The target is a virulence protein from Bacteroidales, possibly a single domain of it: MDRGIITISDTGTVFMPAISVWMTQPEIADLFGVYCSDIRKAIRSIYKAHEADEQETMRCISNDDRTSMDVYSLEMVINIAFRLRSRESLYFRQHLMRVLHPDNKNTDCLLLYMTGYKERMLFS

The starting binder is a nanobody (VHH): QLQLVESGGGLVQAGGSMRLSCAASGTSRIMLAGWHRQAPGKQRELVAKILFSVPGYDDSVKGRFTISRDNTKNTVYLQMNSLKVEDTAVYYCAAIEESDPGKEYWGQGTQVTVSS

The predicted pose of the binder on its target:
Amino acid sequence: MDRGIITISDTGTVFMPAISVWMTQPEIADLFGVYCSDIRKAIRSIYKAHEADEQETMRCISNDDRTSMDVYSLEMVINIAFRLRSRESLYFRQHLMRVLHPDNKNTDCLLLYMTGYKERMLFS
Amino acid sequence: QLQLVESGGGLVQAGGSMRLSCAASGTSRIMLAGWHRQAPGKQRELVAKILFSVPGYDDSVKGRFTISRDNTKNTVYLQMNSLKVEDTAVYYCAAIEESDPGKEYWGQGTQVTVSS
């Protein structure tokens, strides 16, 4: 299946994909600049605290070579970011705060807040 | 294919309260939802939004308005307290589903009128 993968640039710009986010533990570790063990611990803690529903936030998918891997939704990536102290997790949390703070003068749609781009600029 | 149905608008006195509802018909979870408003002669503005369970507010409504959701009903709410005449507008619900985050859906709008 096609999977949305979040990235952060060297300057701290967060790029949100336009397709559903599903990321493996190594991909989340790379995103936040931490070890996979940090991600595994965060995931276990989030589920144990009932801060996310495993049935809604985790899927097992098959690879081309008949192996499988666990992938985690955007909601889980967000929860993980709040349990980490890395520079990348700070950039990500700051991005979420910008997404959540409406611009009451010029807001056209929710998609502009998610992507950080105004679609109207593509027409000029 | 998400359908959004807004309800709860009407006439209310200044200082009063009102609760708007936005019921979603889809089977996929709402990822991001927002309430926009458009007053006569003004541009439409986003006043509140909620990403999963994390809310965000425009400064003009912070402390007075509360956005929330009920996942069991797939419904998003806007509780409006301490209403002012300047809150008079048509209020629109918008939402993005988790399964199709590239597409934004809009309701038809509900009128809120605050009398002095």
């Amino acid at each position: 299946m096609d999977r949305g993968i979040i990235t952060i640039s060297d300057t701290g710009t967060v790029f949100m994909p336009a397709i559903s986010v599903w990321m493996t533990q190594p991909e989340i570790a790379d995103l936040f600049g931490v070890y996979c063990s940090d991600i595994r611990k965060a995931i276990r803690s989030i589920y144990k605290a009932h801060e996310a529903d495993e049935q809604e936030t985790m899927r097992c998918i098959s690879n081309d070579d008949r192996t499988s891997m666990d992938v985690y939704s955007l909601e889980m990536v967000i929860n993980i970011a709040f349990r980490l102290r890395s520079r990348e997790s700070l950039y990500f949390r700051q991005h979420l705060m910008r997404v959540l703070h409406p611009d009451n003068k010029n807001t056209d749609c929710l998609l502009l807040y998610m992507t950080g781009y105004k679609e109207r600029m593509l027409f000029s | 294919q998400l359908q959004l149905v807004e309800s709860g608008g009407g006439l209310v006195q200044a200082g009063g309260s009102m609760r708007l509802s936005c019921a979603a018909s889809g089977t996929s979870r709402i990822m991001l939802a927002g309430w926009h408003r458009q007053a006569p002669g003004k541009q439409r503005e986003l006043v509140a939004k909620i990403l999963f369970s994390v809310p965000g507010y425009d400064d003009s409504v912070k402390g007075r308005f509360t956005i929330s959701r009920d996942n069991t009903k797939n419904t998003v709410y806007l509780q409006m307290n301490s209403l002012k005449v300047e809150d008079t507008a048509v209020y629109y619900c918008a939402a993005i589903e988790e399964s199709d985050p590239g597409k934004e859906y809009w309701g038809q709008g509900t009128q809120v009128t605050v009398s002095s």

The site combines a largely hydrophobic helical surface, including target Leu74, Ile78, Val99 and Leu100, with the acidic pair Glu56 and Glu75 and loops around Ala18 and Leu110. At the start, the binder's CDR2 lies against the helices, Arg29 in CDR1 forms salt bridges with the acidic pair, and CDR3 reaches both loops. Numbering runs sequentially along each chain and follows no antibody scheme.

All structures and effects on binding described here are computed, and however plausible, none has been measured. Each variant is made from the best design so far, called the parent, and compared with it.

The first variant combines A33G, L51I and G102D, and predicted binding is reduced. The binder settles into a different orientation. CDR2 position 51 leaves target Ile78 for Cys109, Leu110 and Tyr113, while CDR3 position 102 trades its backbone hydrogen bond with target Ala18 for contact with Val99. In CDR1, position 33 loses a faint contact with target Leu110. The loss cannot be assigned to any one change.

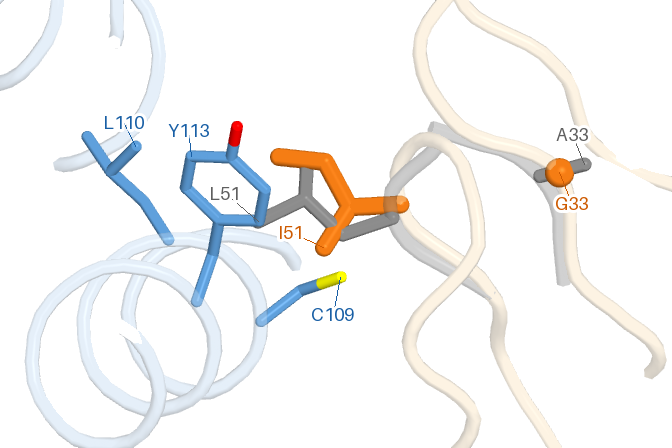
L51I and A33G near target Cys109, Leu110 and Tyr113, with the old binder laid onto the new pose, old side chains in gray, new ones in orange and target residues in blue. Here and below, any dashes link polar atoms that lie close in one sampled model; the discussion ignores those that don't recur across predictions.

I96L is predicted to be neutral. In the parent, Ile96 of CDR3 rests against target Leu110 and Leu111. Leucine has the same size but branches farther from the backbone, and it finds no lasting contact. The binder shifts, and its Glu104 also comes away from target Leu111. These losses do not explain the even result, and the change is not kept.

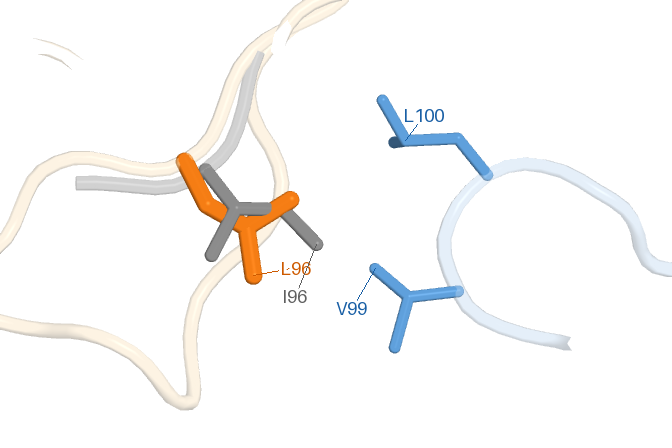
I96L with target Val99 and Leu100, the old binder laid onto the new pose.

With Y57S, S99K and K103D together, the modelled interaction gets weaker. Binder Ser99 had a backbone hydrogen bond to target Ser20, whereas lysine makes no steady contact; positions 57 and 103 remain peripheral. As the binder shifts, its His36, Leu46 and Ile96 all leave target Leu110. New contacts with target Phe123 and Leu100 apparently do not compensate.

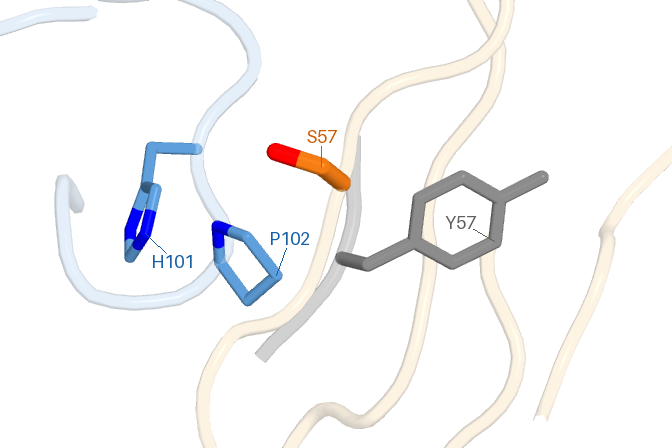
Y57S beside target His101 and Pro102, the old binder laid onto the new pose.

P101W is predicted to be deleterious. Pro101 of CDR3 fits against the target loop at Ala18, Ile19 and Ser20, and with tryptophan there the binder cannot be placed reliably. The small proline ring may suit this spot, or its rigidity may shape CDR3 in a way that a bulky indole cannot.

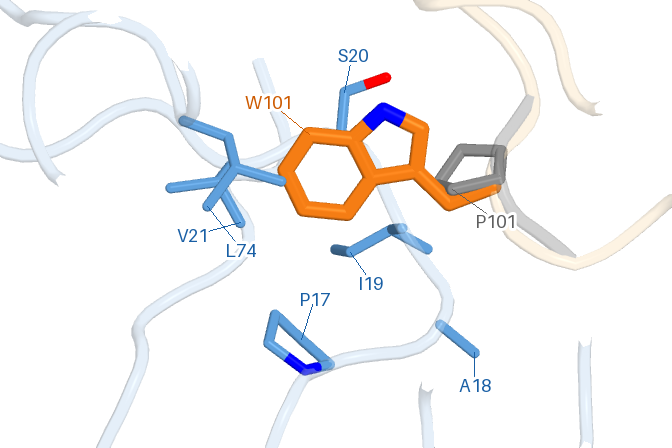
P101W laid onto the parent's pose, with target Pro17 through Val21 and Leu74.

Combining K49F, V54I and P101H reduces predicted binding. In the parent's CDR2, Lys49 hydrogen-bonds to the backbone of target Val99, and both it and Val54 lean on target Leu100. The variant removes that hydrogen-bond donor along with the proline facing the target's Ala18 loop. Its bound arrangement is uncertain, and the three effects cannot be separated.

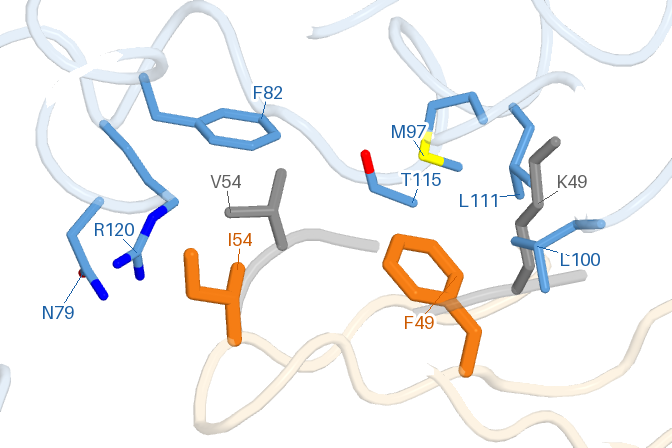
K49F and V54I among target residues including Phe82, Met97 and Leu100.

K49Y leaves predicted binding essentially unchanged. Tyrosine gives up the lysine's hydrogen bond to target Val99 and lies against target Leu100 and Tyr113, with the binder oriented differently. Aromatic packing may offset the lost bond, which suggests that lysine is not indispensable here. The parent keeps Lys49.

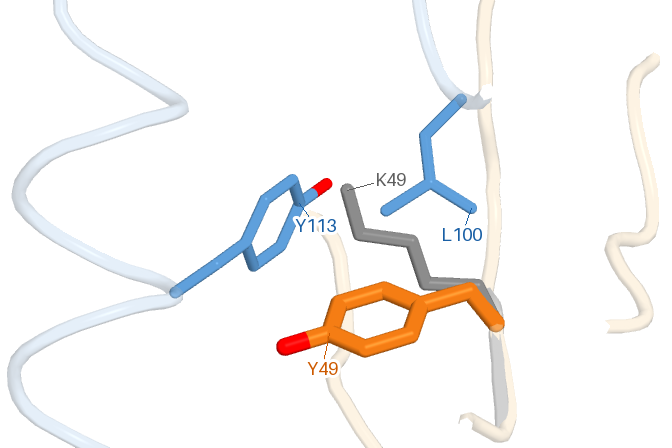
K49Y with target Leu100 and Tyr113, the old binder laid onto the new pose.

F52K makes the modelled interaction much weaker. Phe52 of CDR2 covers target Leu74, Glu75 and Ile78, and the lysine variant has no well-defined position on the target. Although a positive charge might seem a good partner for target Glu75, the two hydrophobic neighbours probably need a broad nonpolar face over them.

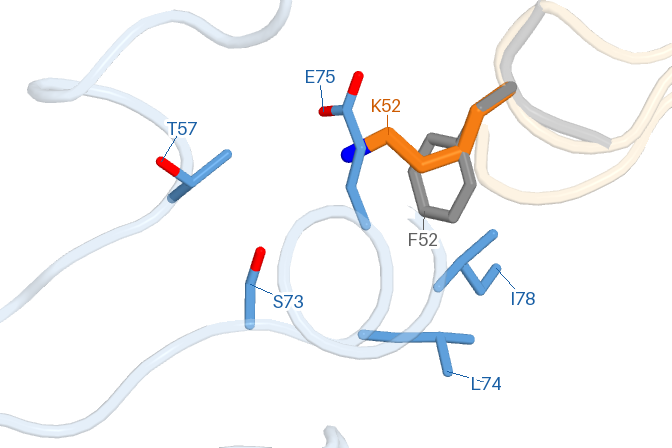
F52K laid onto the parent's pose, near target Leu74, Glu75 and Ile78.

The change G102A is predicted to be neutral. Gly102 of CDR3 shares a backbone-to-backbone hydrogen bond with target Ala18, while alanine only grazes target Ala18 and Leu111. That bond seems to contribute little, and the position tolerates an added methyl group.

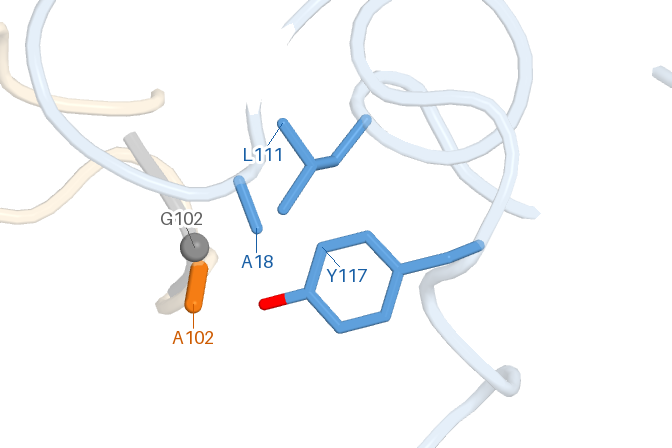
G102A with target Ala18, Leu111 and Tyr117.

Predicted binding is sharply reduced by G56S. Gly56 of CDR2 has only marginal contact with target Leu100, yet serine leaves the complex poorly defined. So slight a contact does not account for the loss. Glycine may allow a backbone conformation or a close approach that a side chain hinders.

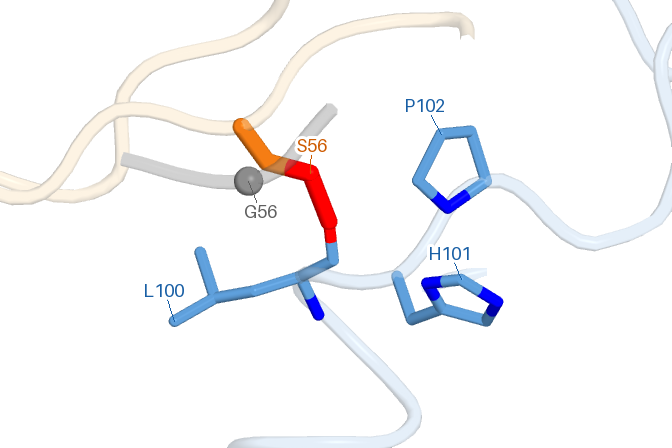
G56S beside target Leu100, His101 and Pro102.

P55T improves predicted binding. Pro55 of CDR2 just brushes target Leu100, and threonine has no persistent contact of its own. Elsewhere, target Leu110 gains contact with binder Lys49 and loses it with binder Leu46. The benefit is probably indirect, perhaps because removing the proline ring lets the CDR2 backbone adjust. This variant becomes the parent.

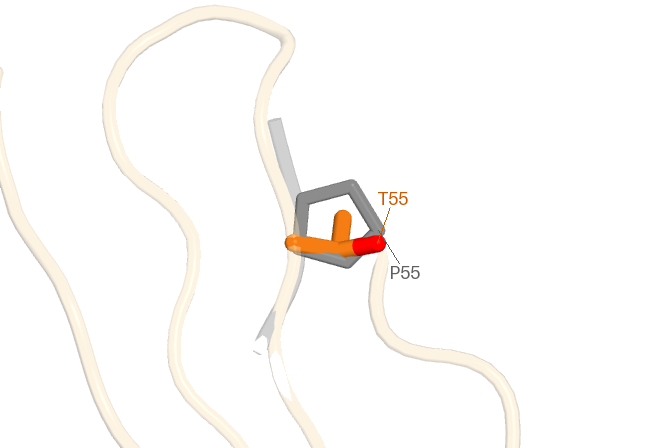
P55T, with no target residue close enough to be drawn.

I96L, now made alongside Thr55, is predicted to be strongly deleterious. As before, position 96 loses target Leu110 and Leu111, the binder shifts, and its Glu104 parts from target Leu111. The contacts do not explain why the same losses now cost so much. A change tolerated in one parent need not be tolerated in a nearly identical one.

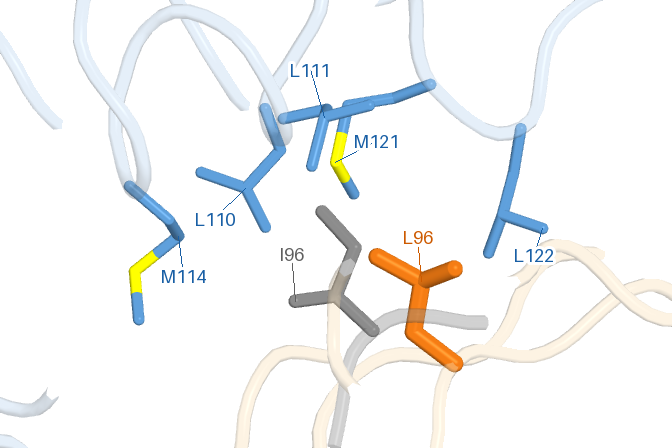
I96L with target Leu110, Leu111, Met114, Met121 and Leu122.

With G102N, the modelled interaction stays about as strong. In this parent, Gly102 only skims target Ala18 and Leu111. Asparagine forms a hydrogen bond to the backbone of target Ala18, while binder Glu104 loses its packing against target Leu111. Gain and loss may cancel, and the parent stays as it is.

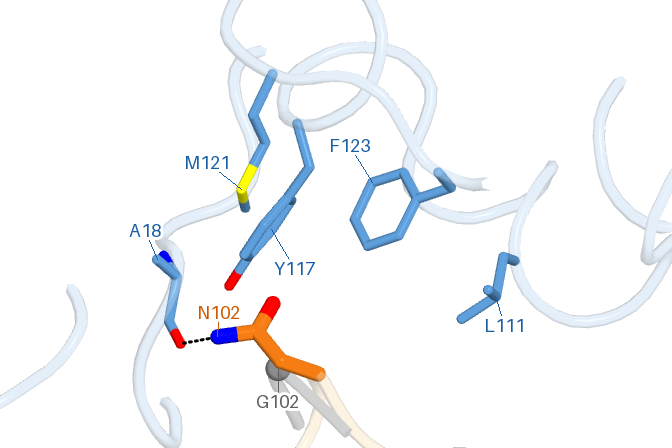
G102N among target residues including Ala18, Leu111 and Tyr117.

F52M greatly reduces predicted binding. The ring that covered target Leu74, Glu75 and Ile78 becomes a flexible chain, and no dependable binding mode emerges. Since nonpolar methionine fares badly just as lysine does, hydrophobicity alone seems insufficient. The flat, rigid shape of an aromatic ring is the likelier requirement.

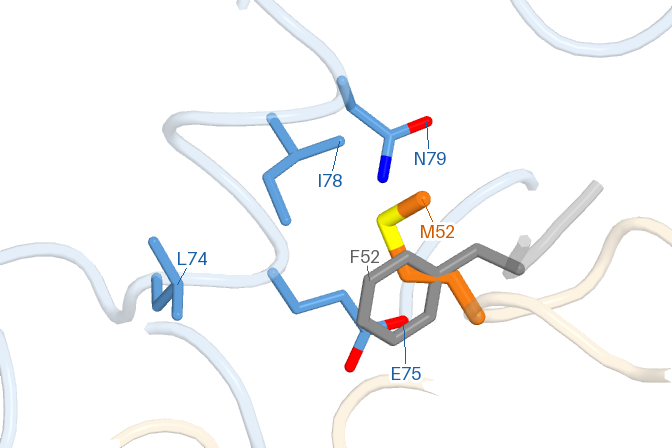
F52M with target Leu74, Glu75, Ile78 and Asn79.

A variant carrying M31V, Y57V and E98H has a far weaker modelled interaction. In the parent, Met31 of CDR1 reaches target Leu74, Tyr113 and Met114, Glu98 of CDR3 makes a backbone hydrogen bond to target Ser20, and Tyr57 of CDR2 lies at the interface edge. The variant cannot be positioned with any certainty. Valine may be too short to replace methionine, but either other change could be responsible.

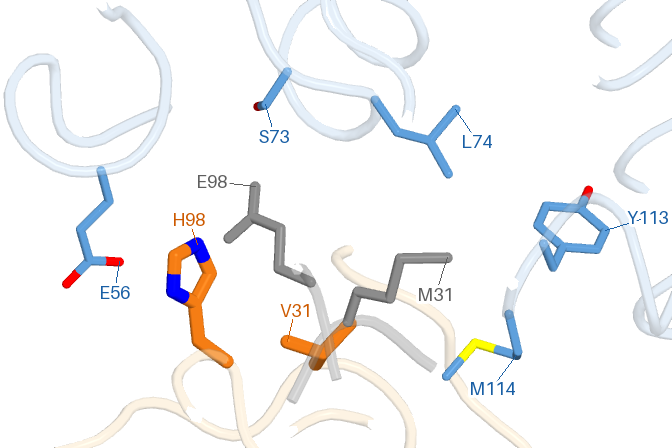
M31V and E98H with target Glu56, Ser73, Leu74, Tyr113 and Met114.

Together, L51Q, D100Q and E104T are predicted to be highly deleterious. The parent's Leu51 sits against target Ile78 and Leu100, and its Glu104 runs along target Cys109 to Leu111, hydrogen-bonding to that backbone. Binder Asp100 hardly reaches target Ser20. The variant's placement is unresolved; a polar amide at hydrophobic position 51 and a shorter side chain at 104 are both plausible causes.

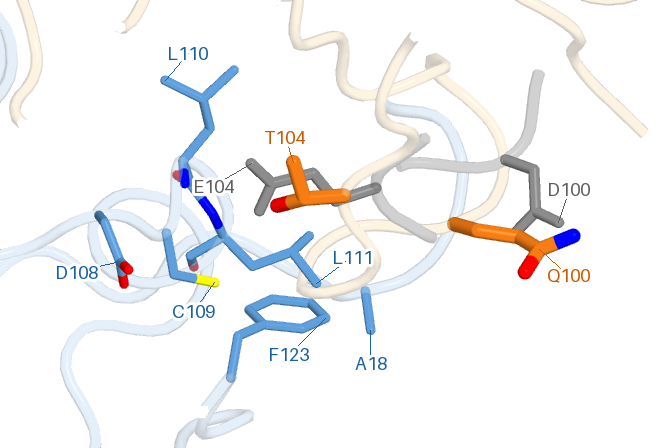
E104T and D100Q laid onto the parent's pose, with target Ala18, Asp108 through Leu111, and Phe123.

R29S, M31E and I96V in combination leave predicted binding much reduced. Serine cannot form the salt bridges that binder Arg29 makes with target Glu56 and Glu75. Glutamate brings a charge to where binder Met31 met largely nonpolar residues, and valine shortens the side chain facing target Leu110 and Leu111. No trustworthy complex results, and any of these could contribute.

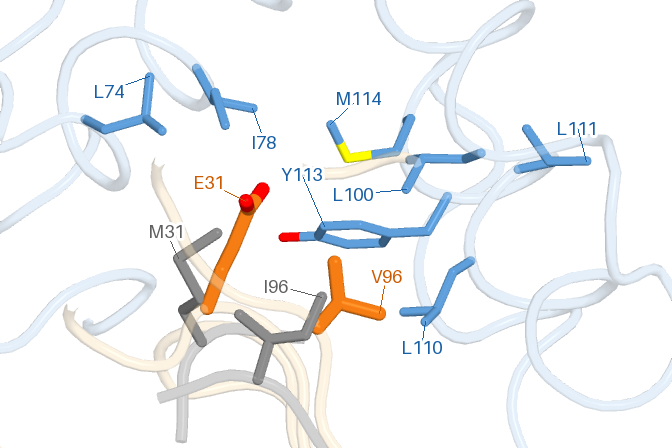
M31E and I96V among target residues including Leu74, Leu110, Leu111 and Met114.

V54L makes the modelled interaction stronger. Val54 of CDR2 contacts only target Leu100, whereas leucine, one carbon larger, keeps that contact and extends to target Phe82. Fuller coverage of the hydrophobic helical surface probably outweighs the loss of packing between binder Glu104 and target Leu111. Leu54 is carried forward with Thr55.

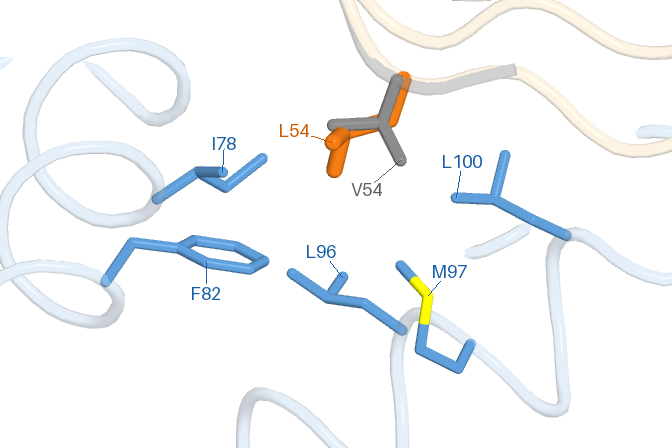
V54L with target Ile78, Phe82, Leu96, Met97 and Leu100.

The combination of F52Y, T55S and G102N is predicted to be beneficial. Binder Tyr52 keeps an aromatic ring on target Leu74, Glu75 and Ile78, and position 55 remains in glancing contact with target Leu100. Binder Asn102 does more than glycine did, resting on target Ala18, hydrogen-bonding to its backbone, and making a backbone hydrogen bond to target Tyr113. Binder Leu32 and Ile96 gain contacts with target Leu112 and Tyr113 respectively, although binder Glu98 comes near the like charge of target Glu75. G102N alone was neutral in an earlier parent, and no single change can be credited here. All three enter the parent.

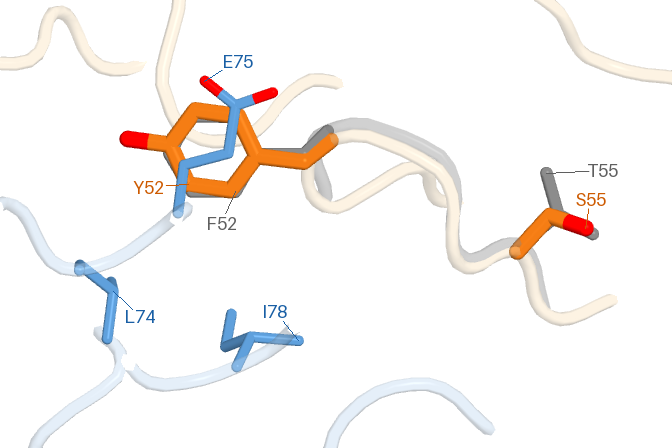
F52Y and T55S with target Leu74, Glu75 and Ile78.

After R29H, D58F and E104Y, the modelled interaction is much weaker. Histidine is shorter than arginine and mostly uncharged, so it is a poor substitute in the salt bridges to target Glu56 and Glu75. Binder Asp58 contacts target Pro102 and forms a hydrogen bond with target Asn104 that a phenyl ring cannot reproduce. Binder Glu104 has only a light contact with target Leu110 in this parent. The variant lacks a credible bound structure, so these explanations remain tentative.

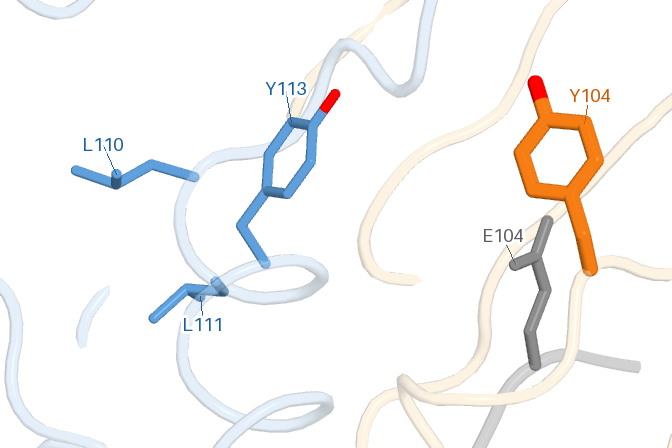
E104Y with target Leu110, Leu111 and Tyr113.

The best design overall carries F52Y, V54L, P55S and G102N, and its predicted binding is greatly improved over the start, with a confidently modelled interface: QLQLVESGGGLVQAGGSMRLSCAASGTSRIMLAGWHRQAPGKQRELVAKILYSLSGYDDSVKGRFTISRDNTKNTVYLQMNSLKVEDTAVYYCAAIEESDPNKEYWGQGTQVTVSS

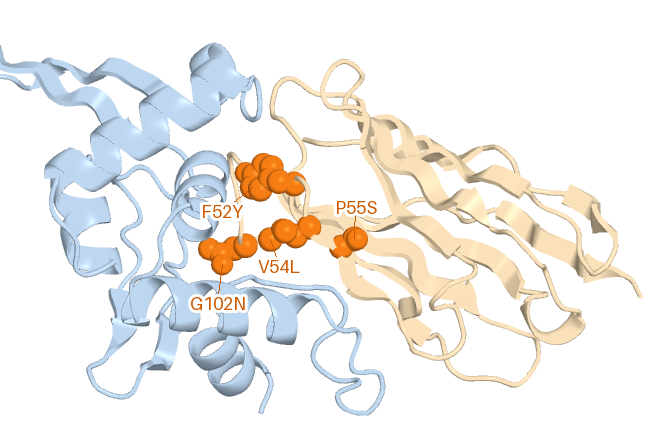
The final complex, with the target in pale blue, the binder in pale orange and the side chains that differ from the start as orange spheres.

The predictions favor a binder whose CDR2 covers the target's hydrophobic helices. That means an aromatic ring, phenylalanine or tyrosine, at position 52 over target Leu74, Glu75 and Ile78, and leucine at 54, which in the final complex reaches target Phe82, Leu96, Met97 and Leu100. Binder Leu51 adds contact with target Ile78. Nearby, the favored designs have threonine or serine at 55 and glycine at 56.

Around this core, they keep binder Arg29 against target Glu56 and Glu75, Met31 against target Leu74, and Asp58 against target Pro102 and Asn104, though these positions were changed only in combinations. Binder Lys49 bonds to the backbone of target Val99, but tyrosine is tolerated there. In CDR3, the predictions favor isoleucine at 96, which ends up against target Tyr113, and proline at 101 against target Ile19 and Ser20. Position 102 accepts glycine, alanine or asparagine, the last hydrogen-bonding to target Ala18.

The single changes that the predictions argue against are lysine or methionine at binder position 52, serine at 56, tryptophan at 101 and, depending on the parent, leucine at 96. Less specifically, they also disfavor combinations that remove the salt bridges of binder Arg29 or put polar or charged side chains at its hydrophobic contact positions 31 and 51.